The binder covered a largely nonpolar surface of an EthD domain-containing protein from Actinomycetes, made up of one side of a helix, a long loop and part of a strand.

Target: MAESLLLAWASPASQESLAEFDTWYDEVHIPELRAAIPSISRVQRFQLVDPANGPTGRYLAVYEMDDADVAAAAAALGGGVKSGRIRMTAAMDTAITPPVTQWYQAHQA

Starting binder: DELEDAQQELLAAFWFYYNVVRLPILAGLPAGAGAGLNLTPEEEDEYYEEYVRAFRRYRALARRQGRLSDQYIRQYRLMRSLRQ

Computed backbone of the complex, before any changes:
Amino acid sequence: MAESLLLAWASPASQESLAEFDTWYDEVHIPELRAAIPSISRVQRFQLVDPANGPTGRYLAVYEMDDADVAAAAAALGGGVKSGRIRMTAAMDTAITPPVTQWYQAHQA
Amino acid sequence: DELEDAQQELLAAFWFYYNVVRLPILAGLPAGAGAGLNLTPEEEDEYYEEYVRAFRRYRALARRQGRLSDQYIRQYRLMRSLRQ
Repeated sequence: MAESLLLAWASPASQESLAEFDTWYDEVHIPELRAAIPSISRVQRFQLVDPANGPTGRYLAVYEMDDADVAAAAAALGGGVKSGRIRMTAAMDTAITPPVTQWYQAHQA
Repeated sequence: DELEDAQQELLAAFWFYYNVVRLPILAGLPAGAGAGLNLTPEEEDEYYEEYVRAFRRYRALARRQGRLSDQYIRQYRLMRSLRQ
């Protein structure tokens, strides 16, 4: 059962870059995040769909984590990016729909 | 190669500044909240300048090789606009 989530929005730089973006995400990026954040228990990638117009060019990765220590996970991600242990790709859009991260914790009403 | 390294450094500095420093402020949260930090204005400026240095290094190398990407020019303009 997930205690927290990382939602990572990112889009390929173009339709021509989609295959490279997907390969990087699945083969490089996710493994590097899992190494940096050991609490990650599940990762699934989704495509944003406009119910009226169909699939868009925007993608979301949902990382499920088994602990609620969002601050530690966020620090590990930030540190990994700054150190180069977590690499980015030139196949990613950074100008029109730049990458965005959102952190969530299980909510107890 | 040297251009590829500069590109990676630029992307890292961009991601950090945008997601860790700038987006939290736009959402009404402390700068640095995206990495569990509470940054001073001086530290915010230091991260911005790190990004600018990475961009300028990338731009110089890419221009020399005729490989300058319009995307990264637009990215820089976006980051500058968020400072105002």

The binder's first helix lay across the target's Val81, Met88 and Pro98 to Thr101. Its second helix met target Lys82, and its third met the target loop around Thr94. All structures and effects here were predicted, and binding was never measured. Each round edited the working design, the best binder so far, and was compared with it.

## Round 1

R74Y left predicted affinity essentially unchanged. In the third helix, arginine had only grazed target Ala95, whereas tyrosine rested against it. The added contact brought no clear benefit, and Arg74 stayed.

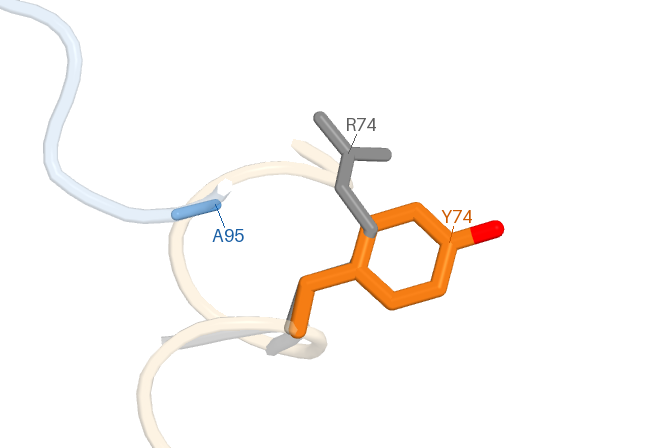
R74Y beside target Ala95, with the old side chain gray, the new one orange and target residues blue. In every panel, a dashed line is a polar contact in that particular model; only those that persist from model to model count as bonds in the text.

## Round 2

Q7E+W15Y+Q71R+L78F underperformed badly in silico. The binder could no longer be placed reliably. Its Trp15 had spanned target Leu77, Val81, Met88, Pro99 and Thr101, and a smaller, more polar tyrosine may have filled that patch poorly, though any of the edits could have contributed.

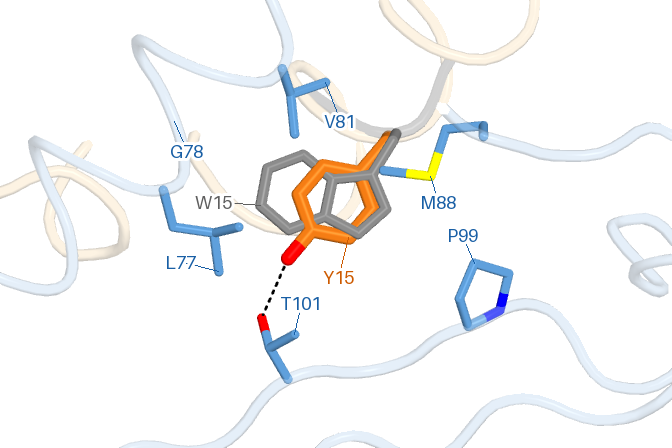
W15Y among target Leu77, Val81, Met88, Pro99 and Thr101.

## Round 3

Q8R+F14T+L23Q+Q75H was level with the working design by the score and was not kept. Arg8 lost glutamine's hydrogen bond to the target's Met88 backbone, and Thr14 gave up phenylalanine's packing on target Thr94 and Pro99. Binder His75 reached target Pro98, and binder Gly34 bonded to target Trp103, so gains may have offset losses.

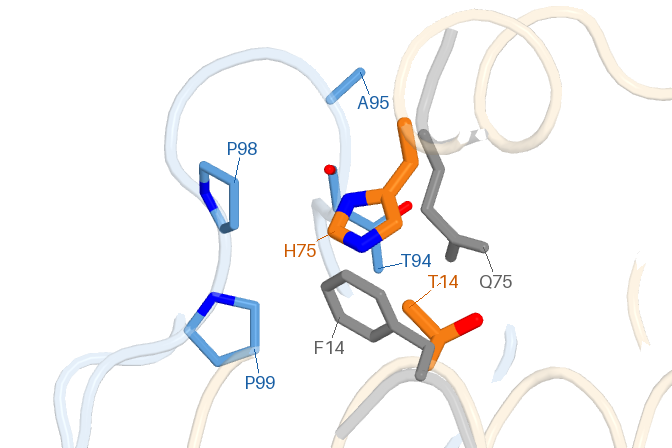
Q75H and F14T near target Thr94, Pro98 and Pro99.

## Round 4

Q8I decreased predicted affinity. The first-helix glutamine had hydrogen-bonded to the target's Met88 backbone, which isoleucine's side chain cannot do, and binder Ala12 also left target Val81. With no steady contact from Ile8, these losses probably went uncompensated.

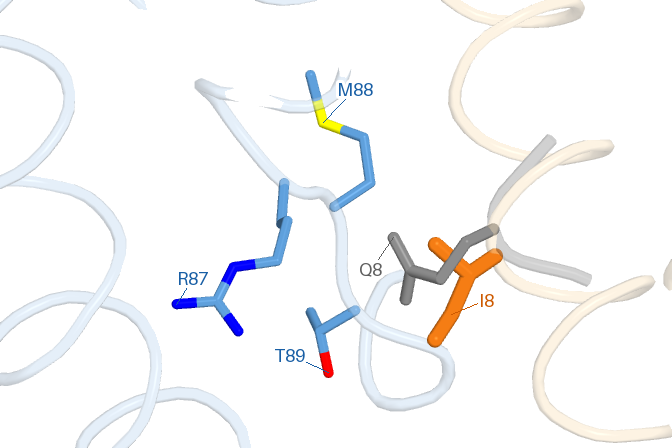
Q8I near target Arg87, Met88 and Thr89.

## Round 5

A35G outperformed the working design in silico and replaced it. Alanine, in the loop after the first helix, had merely brushed the target helix, while glycine made a backbone-to-backbone hydrogen bond with target Ala75. Removing the methyl group probably let the loop bend or approach more closely.

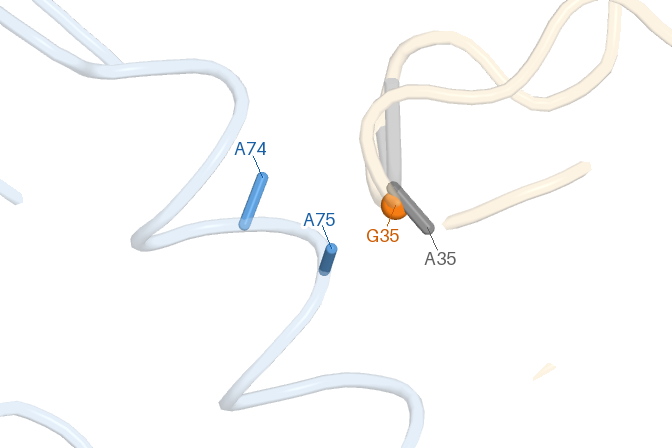
A35G beside target Ala74 and Ala75.

## Round 6

With Q71M+Y72F, predicted affinity increased, and both edits were carried forward. In the third helix, Met71 gave up glutamine's hydrogen bonds to target Thr94 and lay against target Ala90 and Asp93. Phe72 settled on that same alanine, which tyrosine had scarcely reached. Nonpolar packing seemed to suit this loop, although neither edit was tested alone.

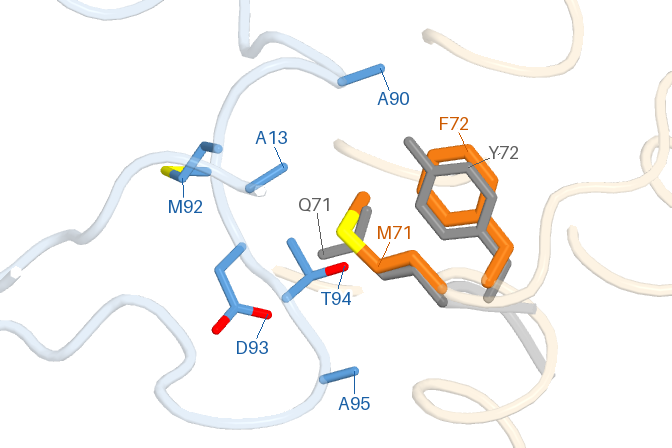
Q71M and Y72F near target Ala90, Asp93 and Thr94.

## Round 7

L11R+R74P was far inferior by the score. No dependable binding mode emerged. Arginine put a charge where binder Leu11 had nestled against target Met88 and Thr89, and proline, lacking a backbone NH, could have disrupted the third helix. Either might explain the result.

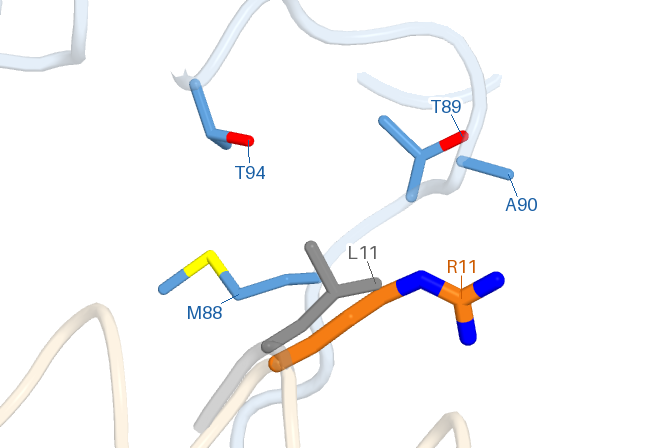
L11R near target Met88, Thr89 and Ala90.

## Round 8

G34A+F72Y+L78F underperformed in silico. Restoring tyrosine at binder position 72 loosened the contact with target Ala90, and binder Gly35 lost its bond to target Ala75, perhaps because the neighboring Ala34 stiffened the loop. Binder Phe78, like leucine before it, hardly engaged the target.

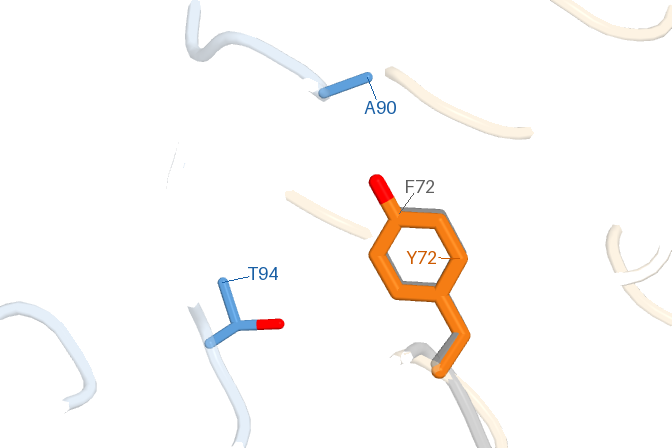
F72Y beside target Ala90 and Thr94.

## Round 9

Predicted affinity decreased sharply with Q8M+F14L. Met8 traded the hydrogen bond to target Met88 for packing. Leu14 still met target Thr94 but lacked the phenyl ring's reach to Pro98 and Pro99, and binder Phe72 left target Ala90. Similar losses at positions 8 and 14 had been tolerated in round 3, so they did not fully explain the drop.

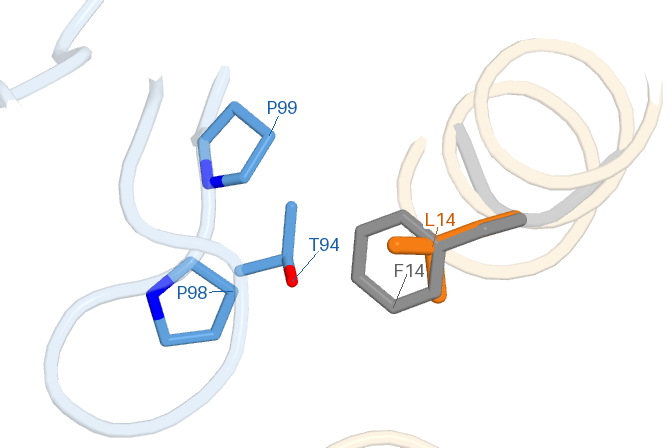
F14L near target Thr94, Pro98 and Pro99.

## Round 10

L11F+W15F proved greatly inferior by the score. Of tryptophan's target partners, the smaller Phe15 kept Leu77 and Val81 but lost Met88, Pro99 and Thr101. The bulkier Phe11 shifted from target Thr89 toward Val81 and Met92. Redistributing the bulk apparently spoiled the fit at the center of the interface.

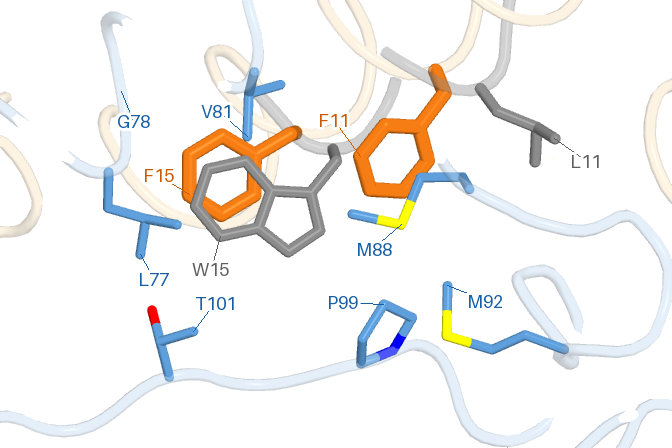
W15F and L11F near target Leu77, Val81, Met88, Met92 and Pro99.

## Round 11

L11V+E50D performed about as well in silico as the working design, which was retained. Val11 preserved leucine's contacts with target Met88 and Thr89, and Asp50 preserved the second helix's salt bridge to target Lys82. Shorter side chains of the same chemistry seemed sufficient.

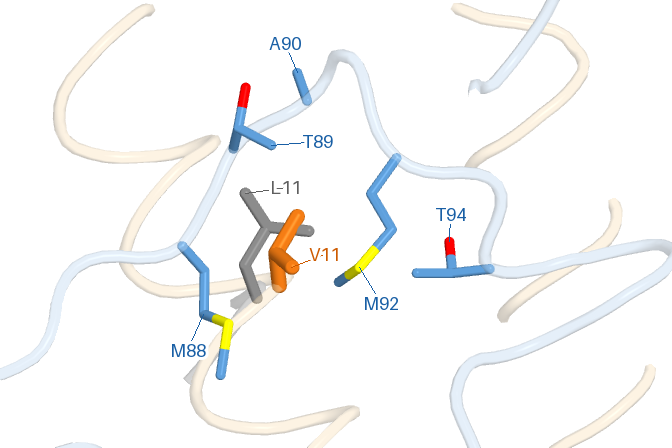
L11V near target Met88 and Thr89.

## Round 12

G36F+M71L lowered predicted affinity. Phe36 gained packing on target Trp103, but Leu71 only skimmed target Ala90 and Asp93, where methionine had sat firmly. Branched leucine may have lacked the reach, or the binder loop may have missed its flexible glycine.

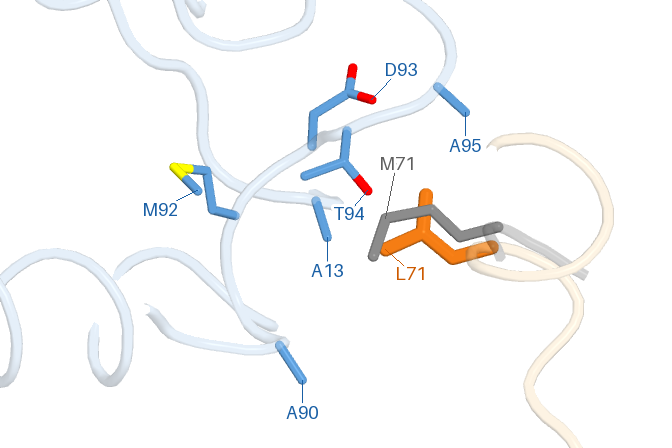
M71L near target Ala90, Asp93 and Thr94.

## Round 13

Y18D+G35A+F72M+Q75K underperformed by a wide margin in silico. The complex had no trustworthy arrangement. The edits removed aromatic rings that had faced target Pro98 and Ala90, reversed the helpful glycine edit, and replaced a glutamine bonded to target Thr94. Their separate costs could not be resolved.

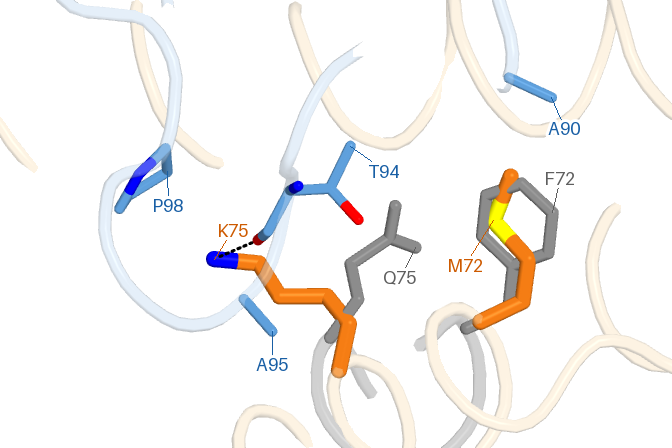
Q75K and F72M near target Ala90, Thr94 and Pro98.

## Round 14

L26E+L29E+G34N was superior by the score and became the working design. Glycine at binder position 34 had made only glancing contact, whereas asparagine hydrogen-bonded to target Thr101 and Trp103 through its side chain and backbone. This plausibly outweighed the loss of binder Gly35's bond to target Ala75. Positions 26 and 29 made no steady target contact before or after, but the glutamates may have helped indirectly.

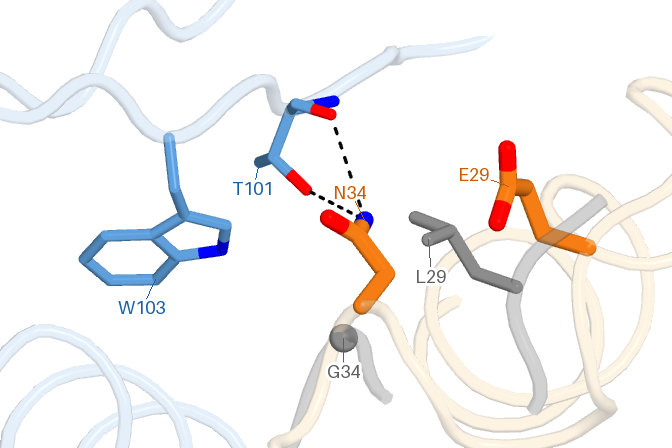
G34N and L29E, with target Thr101 and Trp103.

## Round 15

A large decrease in predicted affinity followed Q8L+G35H+Q75L+L78I. Neither leucine could form the hydrogen bonds that the glutamines had made to target Met88 and Thr94. His35 pressed on target Ala74, and the side chains of binder Asn19 and Asn34 lost bonds to the target strand, suggesting that histidine may have displaced the binder's loop.

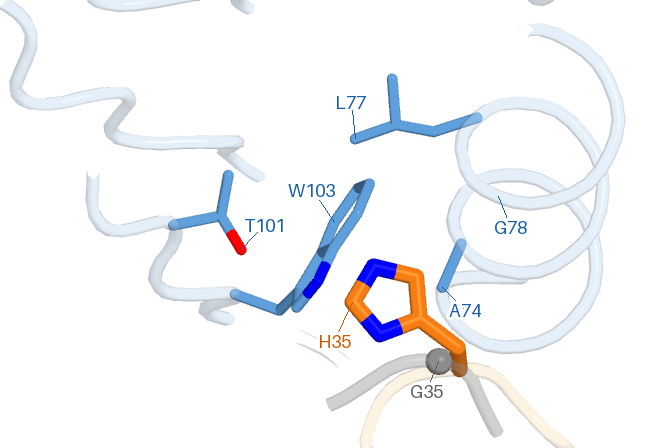
G35H near target Ala74, Thr101 and Trp103.

## Round 16

A33S+Y47N+L61I+R63A increased predicted affinity, and the whole set was adopted. In the second helix, Asn47 hydrogen-bonded to target Lys82, on which tyrosine had only leaned; an amide oxygen suits lysine's charged tip. The other edited positions had no steady target contact. Binder Gly35 regained its bond to target Ala75 while binder Asn34 lost a side-chain bond to target Trp103, so the source of the gain remained uncertain.

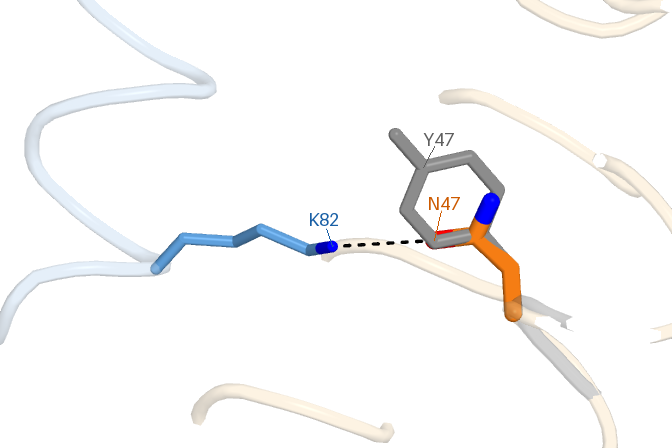
Y47N beside target Lys82.

## Round 17

Y18I was inferior by the score. The first-helix tyrosine had lain against target Pro98, but isoleucine only brushed Pro99. Aromatic faces pack well on proline rings, which probably explained the loss, even though binder Phe14 now reached that proline.

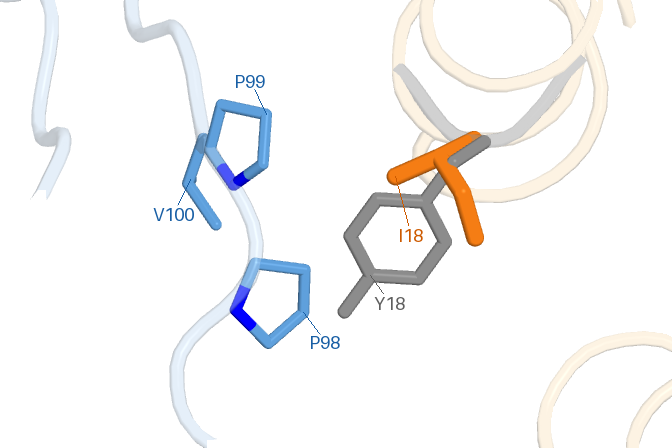
Y18I near target Pro98, Pro99 and Val100.

## Round 18

N19T made little difference to predicted affinity and was not adopted. Threonine exchanged asparagine's hydrogen bonds with target Pro99 and Thr101 for packing on Pro99. Binder Asn34 recovered its side-chain bond to target Trp103, perhaps compensating.

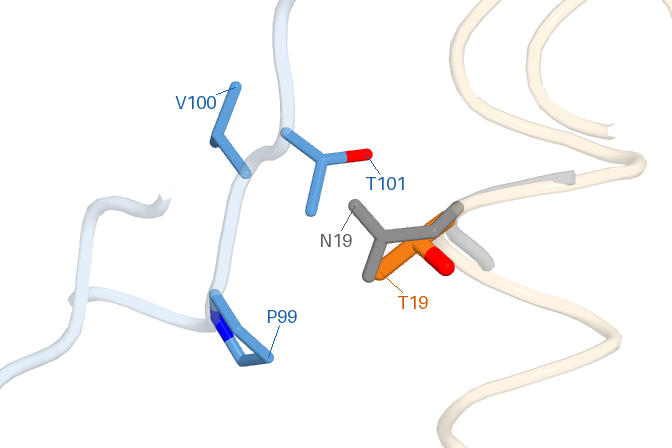
N19T near target Pro99, Val100 and Thr101.

## What the predictions favored

The best design came from round 16 and combined L26E+L29E+A33S+G34N+A35G+Y47N+L61I+R63A+Q71M+Y72F. It far outperformed the starting binder in silico, with a confidently modelled interface.

Final binder: DELEDAQQELLAAFWFYYNVVRLPIEAGEPAGSNGGLNLTPEEEDENYEEYVRAFRRYRAIAARQGRLSDMFIRQYRLMRSLRQ

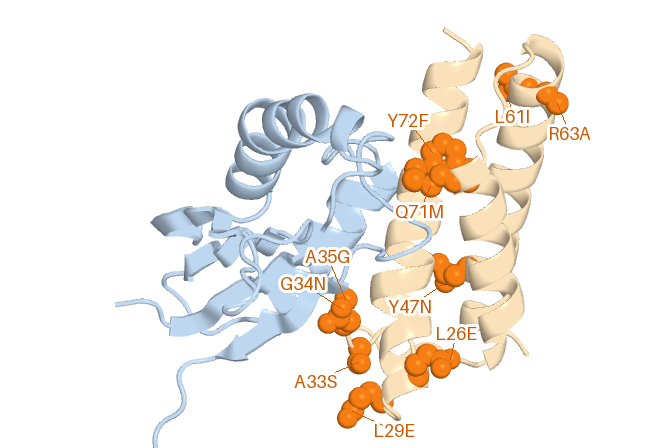
The final complex, with the target pale blue, the binder pale orange and side chains that differ from the start as orange spheres.

On the binder's first helix, the predictions favored Trp15 across the target's nonpolar patch around Val81 and Met88, a modest aliphatic residue at 11, and an aromatic ring at 18 against target Pro98. Gln8 supplied a hydrogen bond to the target's Met88 backbone, while Asn19 proved replaceable by threonine.

Around this core, they favored a small, flexible Gly35 against the target helix. Edits made in groups, and therefore less certain, pointed to Asn34 bonding to the target strand, Asn47 beside an acidic residue at 50 for target Lys82, and nonpolar Met71 and Phe72 on the target loop, with binder Gln75 still bonded to target Thr94.

The changes to avoid were nonpolar residues at binder position 8, larger residues at 35 and loss of the ring at 18. Shrinking Trp15, placing bulk or charge at 11, and putting proline in the third helix also accompanied large predicted losses, though only alongside other edits.